Designing a minibinder against a Romboutsia phage tail assembly protein

The target is a phage tail assembly protein from Romboutsia, or possibly one domain of it.

Target sequence: MNENKEVIEIEVIEHPNRLKLTKPIMIDGEEKKYIDYNTDNLTGGSIEKAIQSLQQRQMVVITPELDTPFHAHLFAIASGLDYTDIQRLSMKDYVAATGIIRDFFID

Starting binder: DYIARLIIRLAGMSEEEQDRVLEEAFGPGTEEYRYMRRFLRSERGIRLSIYAYEFDLRDPNLSEEDRREIRAMIRSLRELLRRLLAQQ

Predicted structure:
């Protein structure tokens, strides 16, 4: 008798704006396995703040459509974290976080 | 800056020529190619980039060379936007 019965489980996810980390990080003494973000919180003021923060580090945003540090600052704002927390993400998680911002810009 | 010069070149080109230039620069099937192709066709992306460049120009510490490059980028992006809107 062949056992080829599969039950398709439908999982309802209540966190559509959540980045699951492949490598958790410590933020303020708490291990974070996820980062919740809300791109609806981004405004023109968020762009200005991100540019000003980069200017304080003597960096000019020459190509904002591709500038990864600029996108990382915006993700930090959208998630309520510090830019340095985003810098500590694994490479895979960092690419995912900045990719969320890039998709927001061109959608 | 290579990316800035690329966008300036692309601004006056047809979509077919833009695709050929992007394929030469990044290779077909690369994420860079796909992203840039989408960006050139994104009214939202172009408008947000123009806004960011215009804010950059408010920095009194920019060199004259950076100012010229940023203004050239804004002009090119406005041309892309104008052409995109005319096709709708």

Nothing here was measured: all structures and all effects on binding are a model's predictions.

1. D56T, in binder helix 4, is expected to help. The aspartate only grazes target I51, Q55 and V61, and threonine also brushes V60. An uncharged side chain may suit these largely nonpolar neighbours better. This variant becomes the running best.

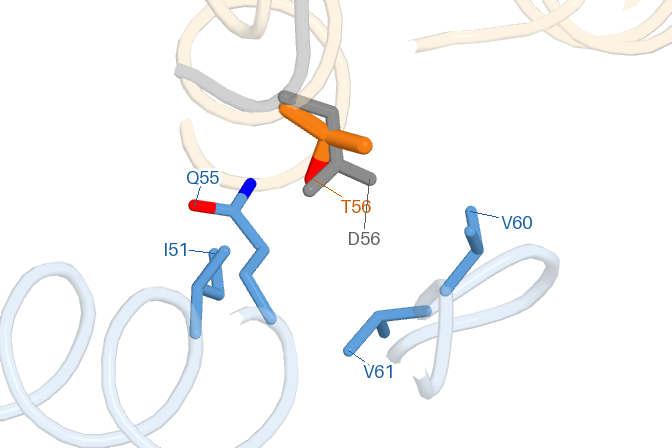
D56T beside target I51, Q55, V60 and V61, with the old side chain gray, the new one orange and target residues blue. Here and below, any dashes link polar atoms that lie close in one sampled model; a bond that most other predictions lack is treated as absent in the text.

2. With D1F, S42P and F55I, computed binding goes down sharply, and no reliable bound structure emerges. Binder D1 has no lasting contact, but S42 hydrogen-bonds to the backbone of target I106, and F55 rests on target E48, I51 and Q52. Proline may distort the loop, or isoleucine may fit poorly. The running best stands.

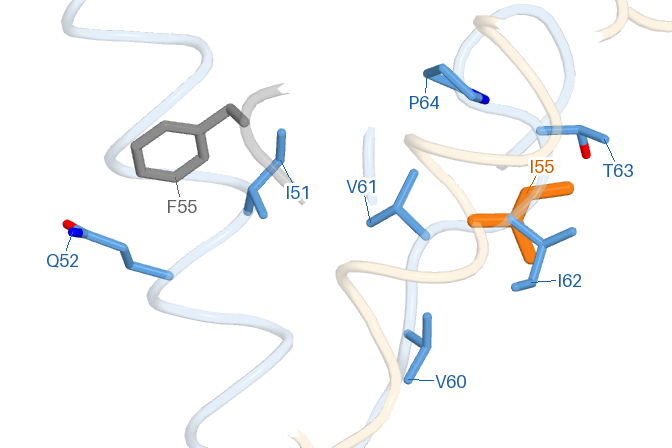
F55I near target I51, Q52 and V60 to P64, with the variant overlaid on the earlier design's pose.

3. M36F with S49K is predicted to be very harmful and is dropped. Binder M36 lies against target L66, and S49 hydrogen-bonds to target E65. The bulkier replacements may crowd this area, though the variant's placement is too uncertain to tell.

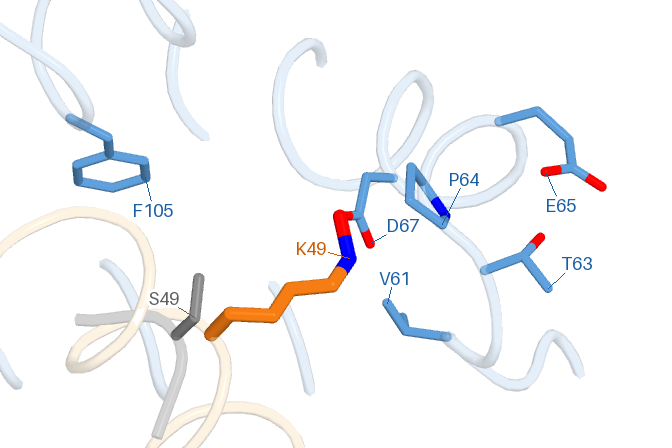
S49K near target P64, E65 and F105.

4. Computed binding goes up with F26L and L48M. Binder position 26 has no stable target contact either way. L48 touches only target F105, whereas the longer, flexible methionine also reaches I47 and F104. Fuller hydrophobic packing is a plausible cause, though untested alone. Both substitutions are kept.

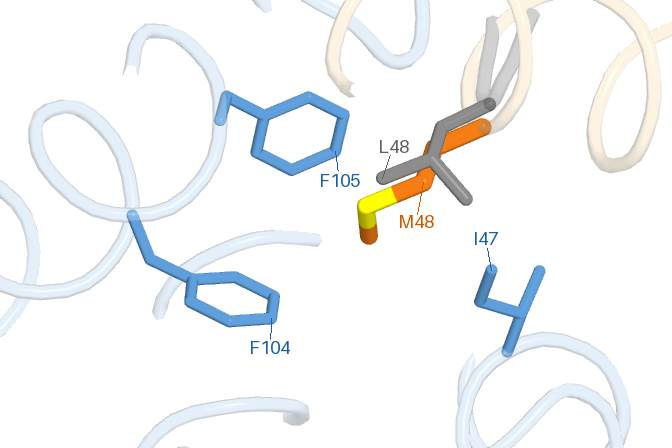
L48M with target I47, F104 and F105.

5. R44F, S49F and Y51H together are expected to hurt badly. Binder position 44 loses its salt bridge to target D107 and its hydrogen bond to the F104 backbone. Binder F49 trades a hydrogen bond to target E65 for packing on P64, E65, F70 and F105, while H51 still bonds to target E48. The added packing may not repay the lost polar contacts. None is kept.

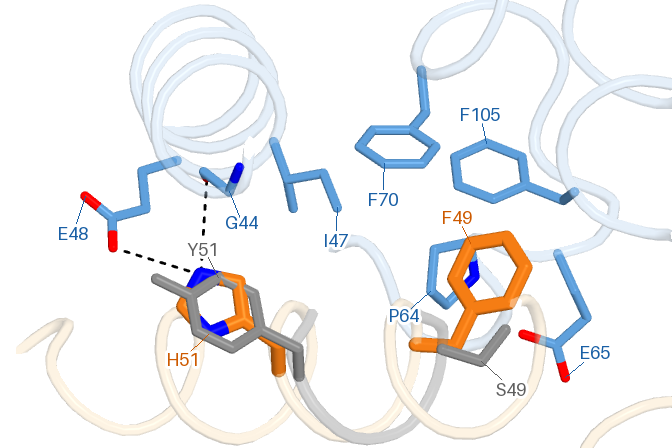
Y51H and S49F with target G44, I47, E48, P64, E65, F70 and F105.

6. M36Q, in helix 3, is predicted to be helpful and joins the running best. Methionine by now only skims target L66, and glutamine lightly touches both E65 and L66. An amide may be more comfortable beside the glutamate. Elsewhere, binder E31 and Y35 gain polar contacts with target R102, while S49 loses its bond to E65.

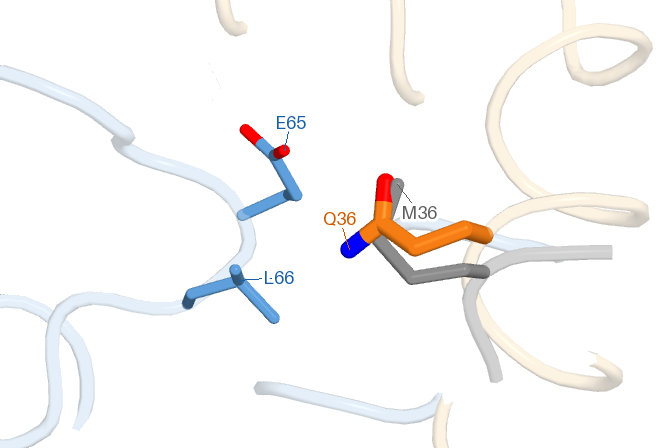
M36Q beside target E65 and L66.

7. D59E sends computed binding far down and is discarded. Both acids at this binder loop position lie against target Q55, so the contacts do not explain the drop.

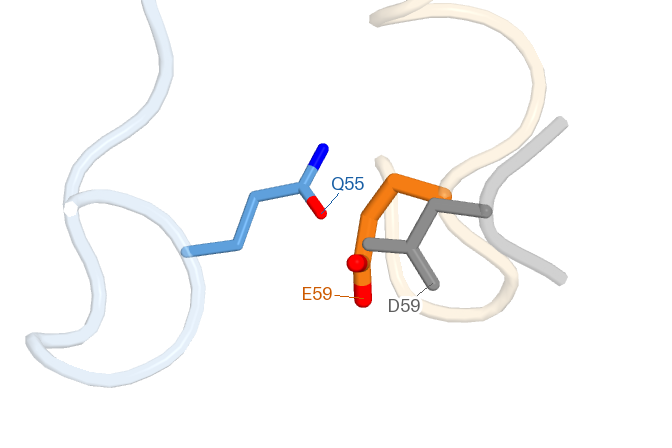
D59E beside target Q55.

8. The combination of A4N, Y53R and F55Y is expected to help. Binder N4 hydrogen-bonds to target T63, which alanine hardly reaches. Binder R53 keeps tyrosine's bond to the target I62 backbone and adds a salt bridge with E65. Binder Y55 preserves the ring's packing and adds a hydrogen bond to target Q52. Any of these could contribute, and all three carry forward.

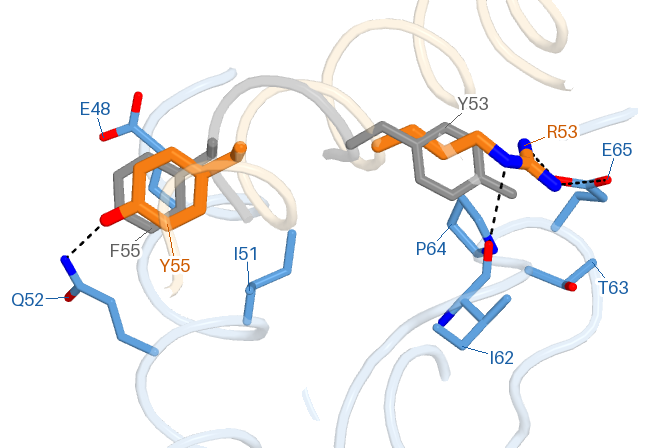
Y53R and F55Y with target E48, I51, Q52 and I62 to E65.

9. Y35F is predicted to be harmless, with no clear gain, so tyrosine stays. Phenylalanine gives up hydrogen bonds to the backbone of target E65 and R102 but still packs against L66, R102 and I106. The hydroxyl appears dispensable.

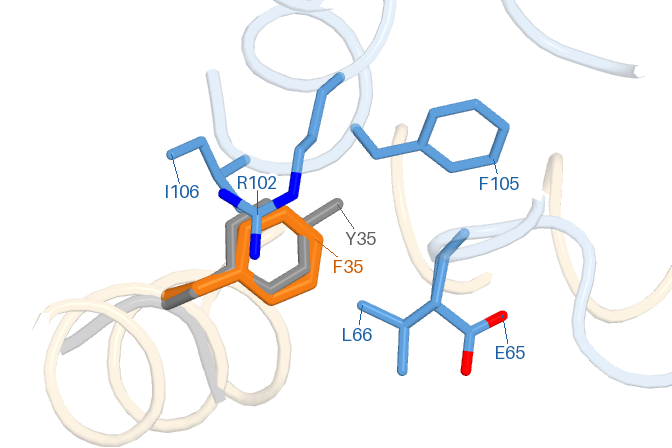
Y35F among target E65, L66, R102, F105 and I106.

10. Y35E is expected to hurt greatly and is not adopted. Glutamate forms a salt bridge with target R102 and still touches I106, but loses the backbone hydrogen bonds and the packing on L66 and R102. Since phenylalanine is tolerated, the missing ring or the added charge is the likelier cost.

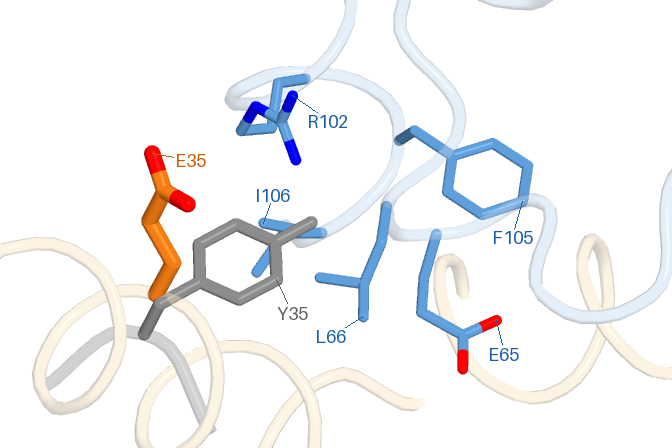
Y35E among target E65, L66, R102, F105 and I106.

11. Under F39G and R44K, computed binding goes down steeply, with no dependable complex. Glycine removes the binder ring that lies on target E65 and may loosen helix 3. Lysine keeps the positive charge but may not reproduce arginine's bonds to target F104 and D107. The running best is unchanged.

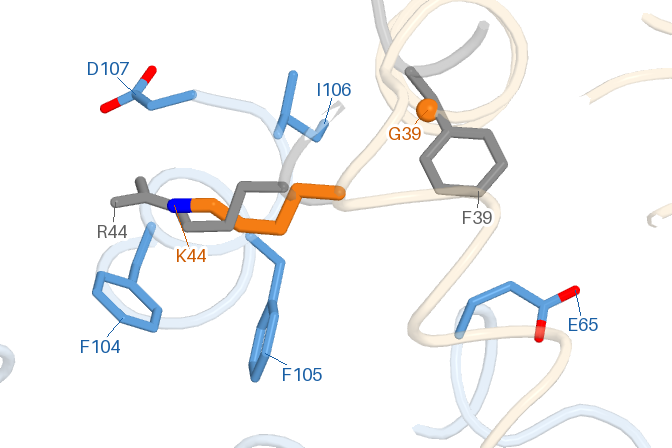
R44K and F39G near target E65 and F104 to D107.

12. Y35W, S49D and E69S are predicted to be strongly harmful as a set. Binder W35 retains packing on target R102 and I106 but leaves L66, and S69 loses a faint contact with target I62. Binder D49 replaces a hydrogen bond to target E65 with a nearby negative charge. Repulsion is a likely factor, though not isolated. The variant is set aside.

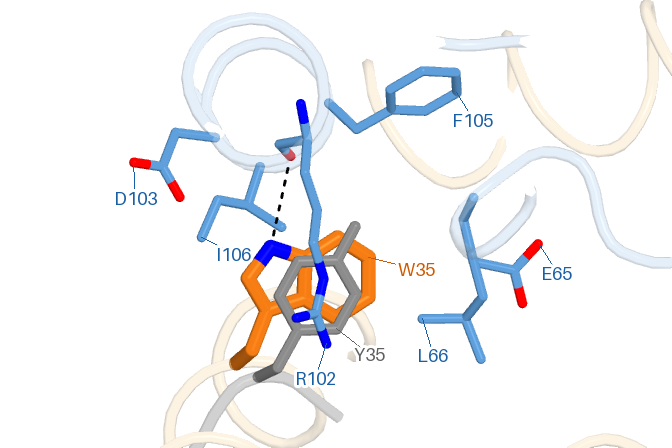
Y35W among target E65, L66, R102, D103, F105 and I106.

13. Y35P is expected to hurt severely and is also dropped. Of tyrosine's contacts with target E65, L66, R102 and I106, only a glancing touch on I106 survives. Proline cannot span this surface and may also disturb binder helix 3.

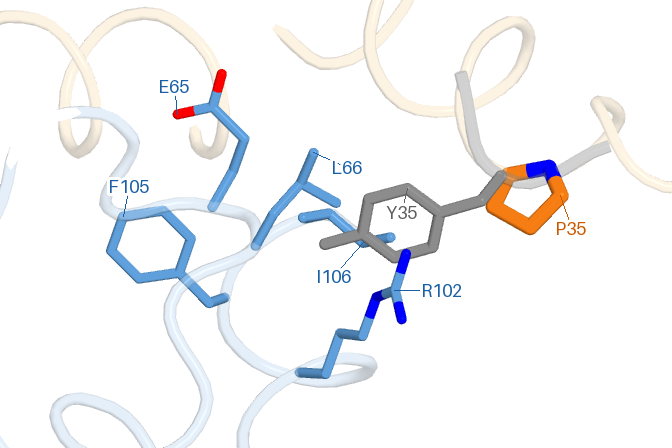
Y35P near target E65, L66, R102, F105 and I106.

14. With S42N, Y51L and R53H, computed binding goes up. Binder N42 hydrogen-bonds to the backbone of both target I106 and D107, where serine by now bonds only to D107. Binder L51 loses tyrosine's bond to target E48 and only skims G44 and I47. Binder H53 stays on target P64 but gives up the I62 bond and E65 salt bridge. Meanwhile, binder N4 bonds to target I62 and Q36 to E65, perhaps compensating. All three substitutions enter the running best.

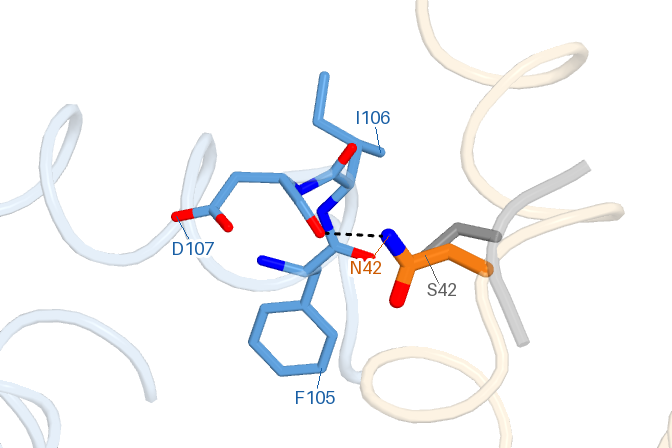
S42N beside target F105, I106 and D107.

15. E31R leaves computed binding about level, so glutamate is retained. Its salt bridge with target R102 disappears, and arginine finds no lasting partner. That bridge apparently contributes little.

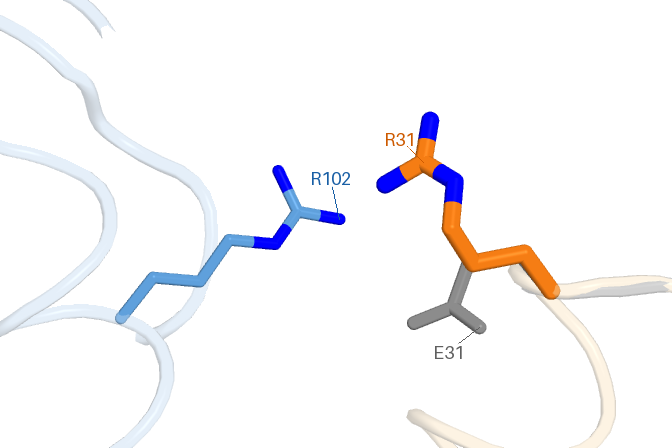
E31R near target R102.

16. Q36N, F39V and R58Y are predicted to be very harmful, leaving the binder without a credible placement. The substitutions shorten binder Q36, which hydrogen-bonds to target E65, remove the F39 ring from target E65 and F105, and eliminate the R58 salt bridge to target E48. Any of these could matter, and none is kept.

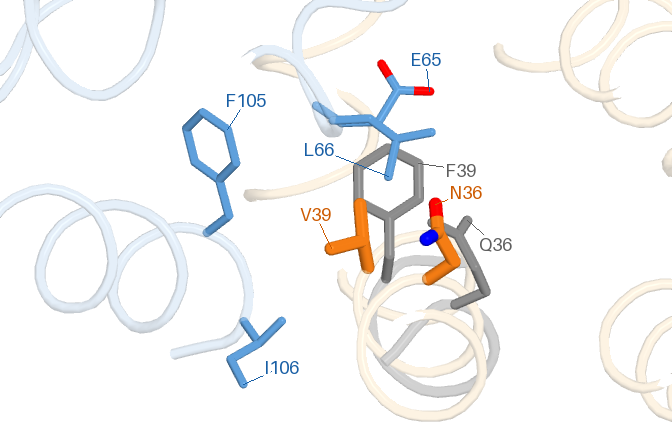
F39V and Q36N near target E65, L66, F105 and I106.

17. For E31K, F39L and R44E, computed binding goes down heavily, and the bound arrangement is uncertain. Position 31 has already tolerated a positive charge, which points toward the other substitutions. Binder L39 lacks the ring that covers target E65 and F105, and E44 could repel target D107, arginine's former partner. The running best stands.

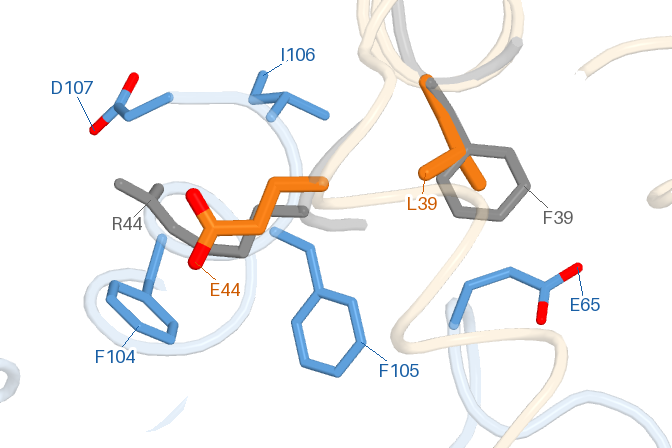
F39L and R44E near target E65 and F104 to D107.

The best design overall is variant 14, which has a confidently modelled interface and is predicted to bind far better than the start. It carries A4N, F26L, M36Q, S42N, L48M, Y51L, R53H in place of the original Y53, F55Y and D56T.

Final binder: DYINRLIIRLAGMSEEEQDRVLEEALGPGTEEYRYQRRFLRNERGIRMSILAHEYTLRDPNLSEEDRREIRAMIRSLRELLRRLLAQQ

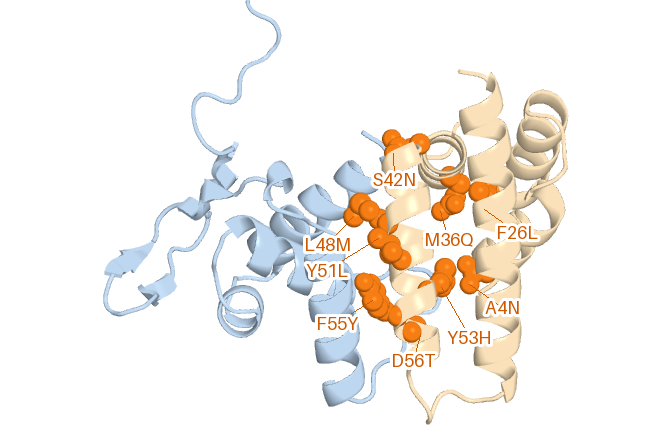
The final complex, with the target pale blue, the binder pale orange and side chains that differ from the start as orange spheres.

The predictions favor a binder that covers the target's hydrophobic surfaces and supplies polar partners around them. The clearest requirement is a tyrosine or phenylalanine ring at binder position 35, against target L66, R102 and I106. Glutamine at 36 beside target E65, threonine at 56 near target V60 and V61, and aspartate at 59 against target Q55 also have support from single substitutions.

Combined variants suggest, less firmly, methionine at binder position 48 for target I47, F104 and F105, phenylalanine at 39 for target E65 and F105, and an aromatic ring at 55 for target E48 and I51. They also favor asparagines at 4 and 42 for the target's I62–T63 loop and C-terminal backbone, arginine at 44 for target D107, and a small, neutral serine at 49 by target P64.

The predictions argue against glutamate or proline at binder position 35 and glutamate at 59. Every variant that replaces binder F39, R44 or S49 also fares much worse, although each carries other changes. A salt bridge alone is a poor guide: the one from binder position 31 is expendable, and the one gained at 35 does not make up for the ring it replaces.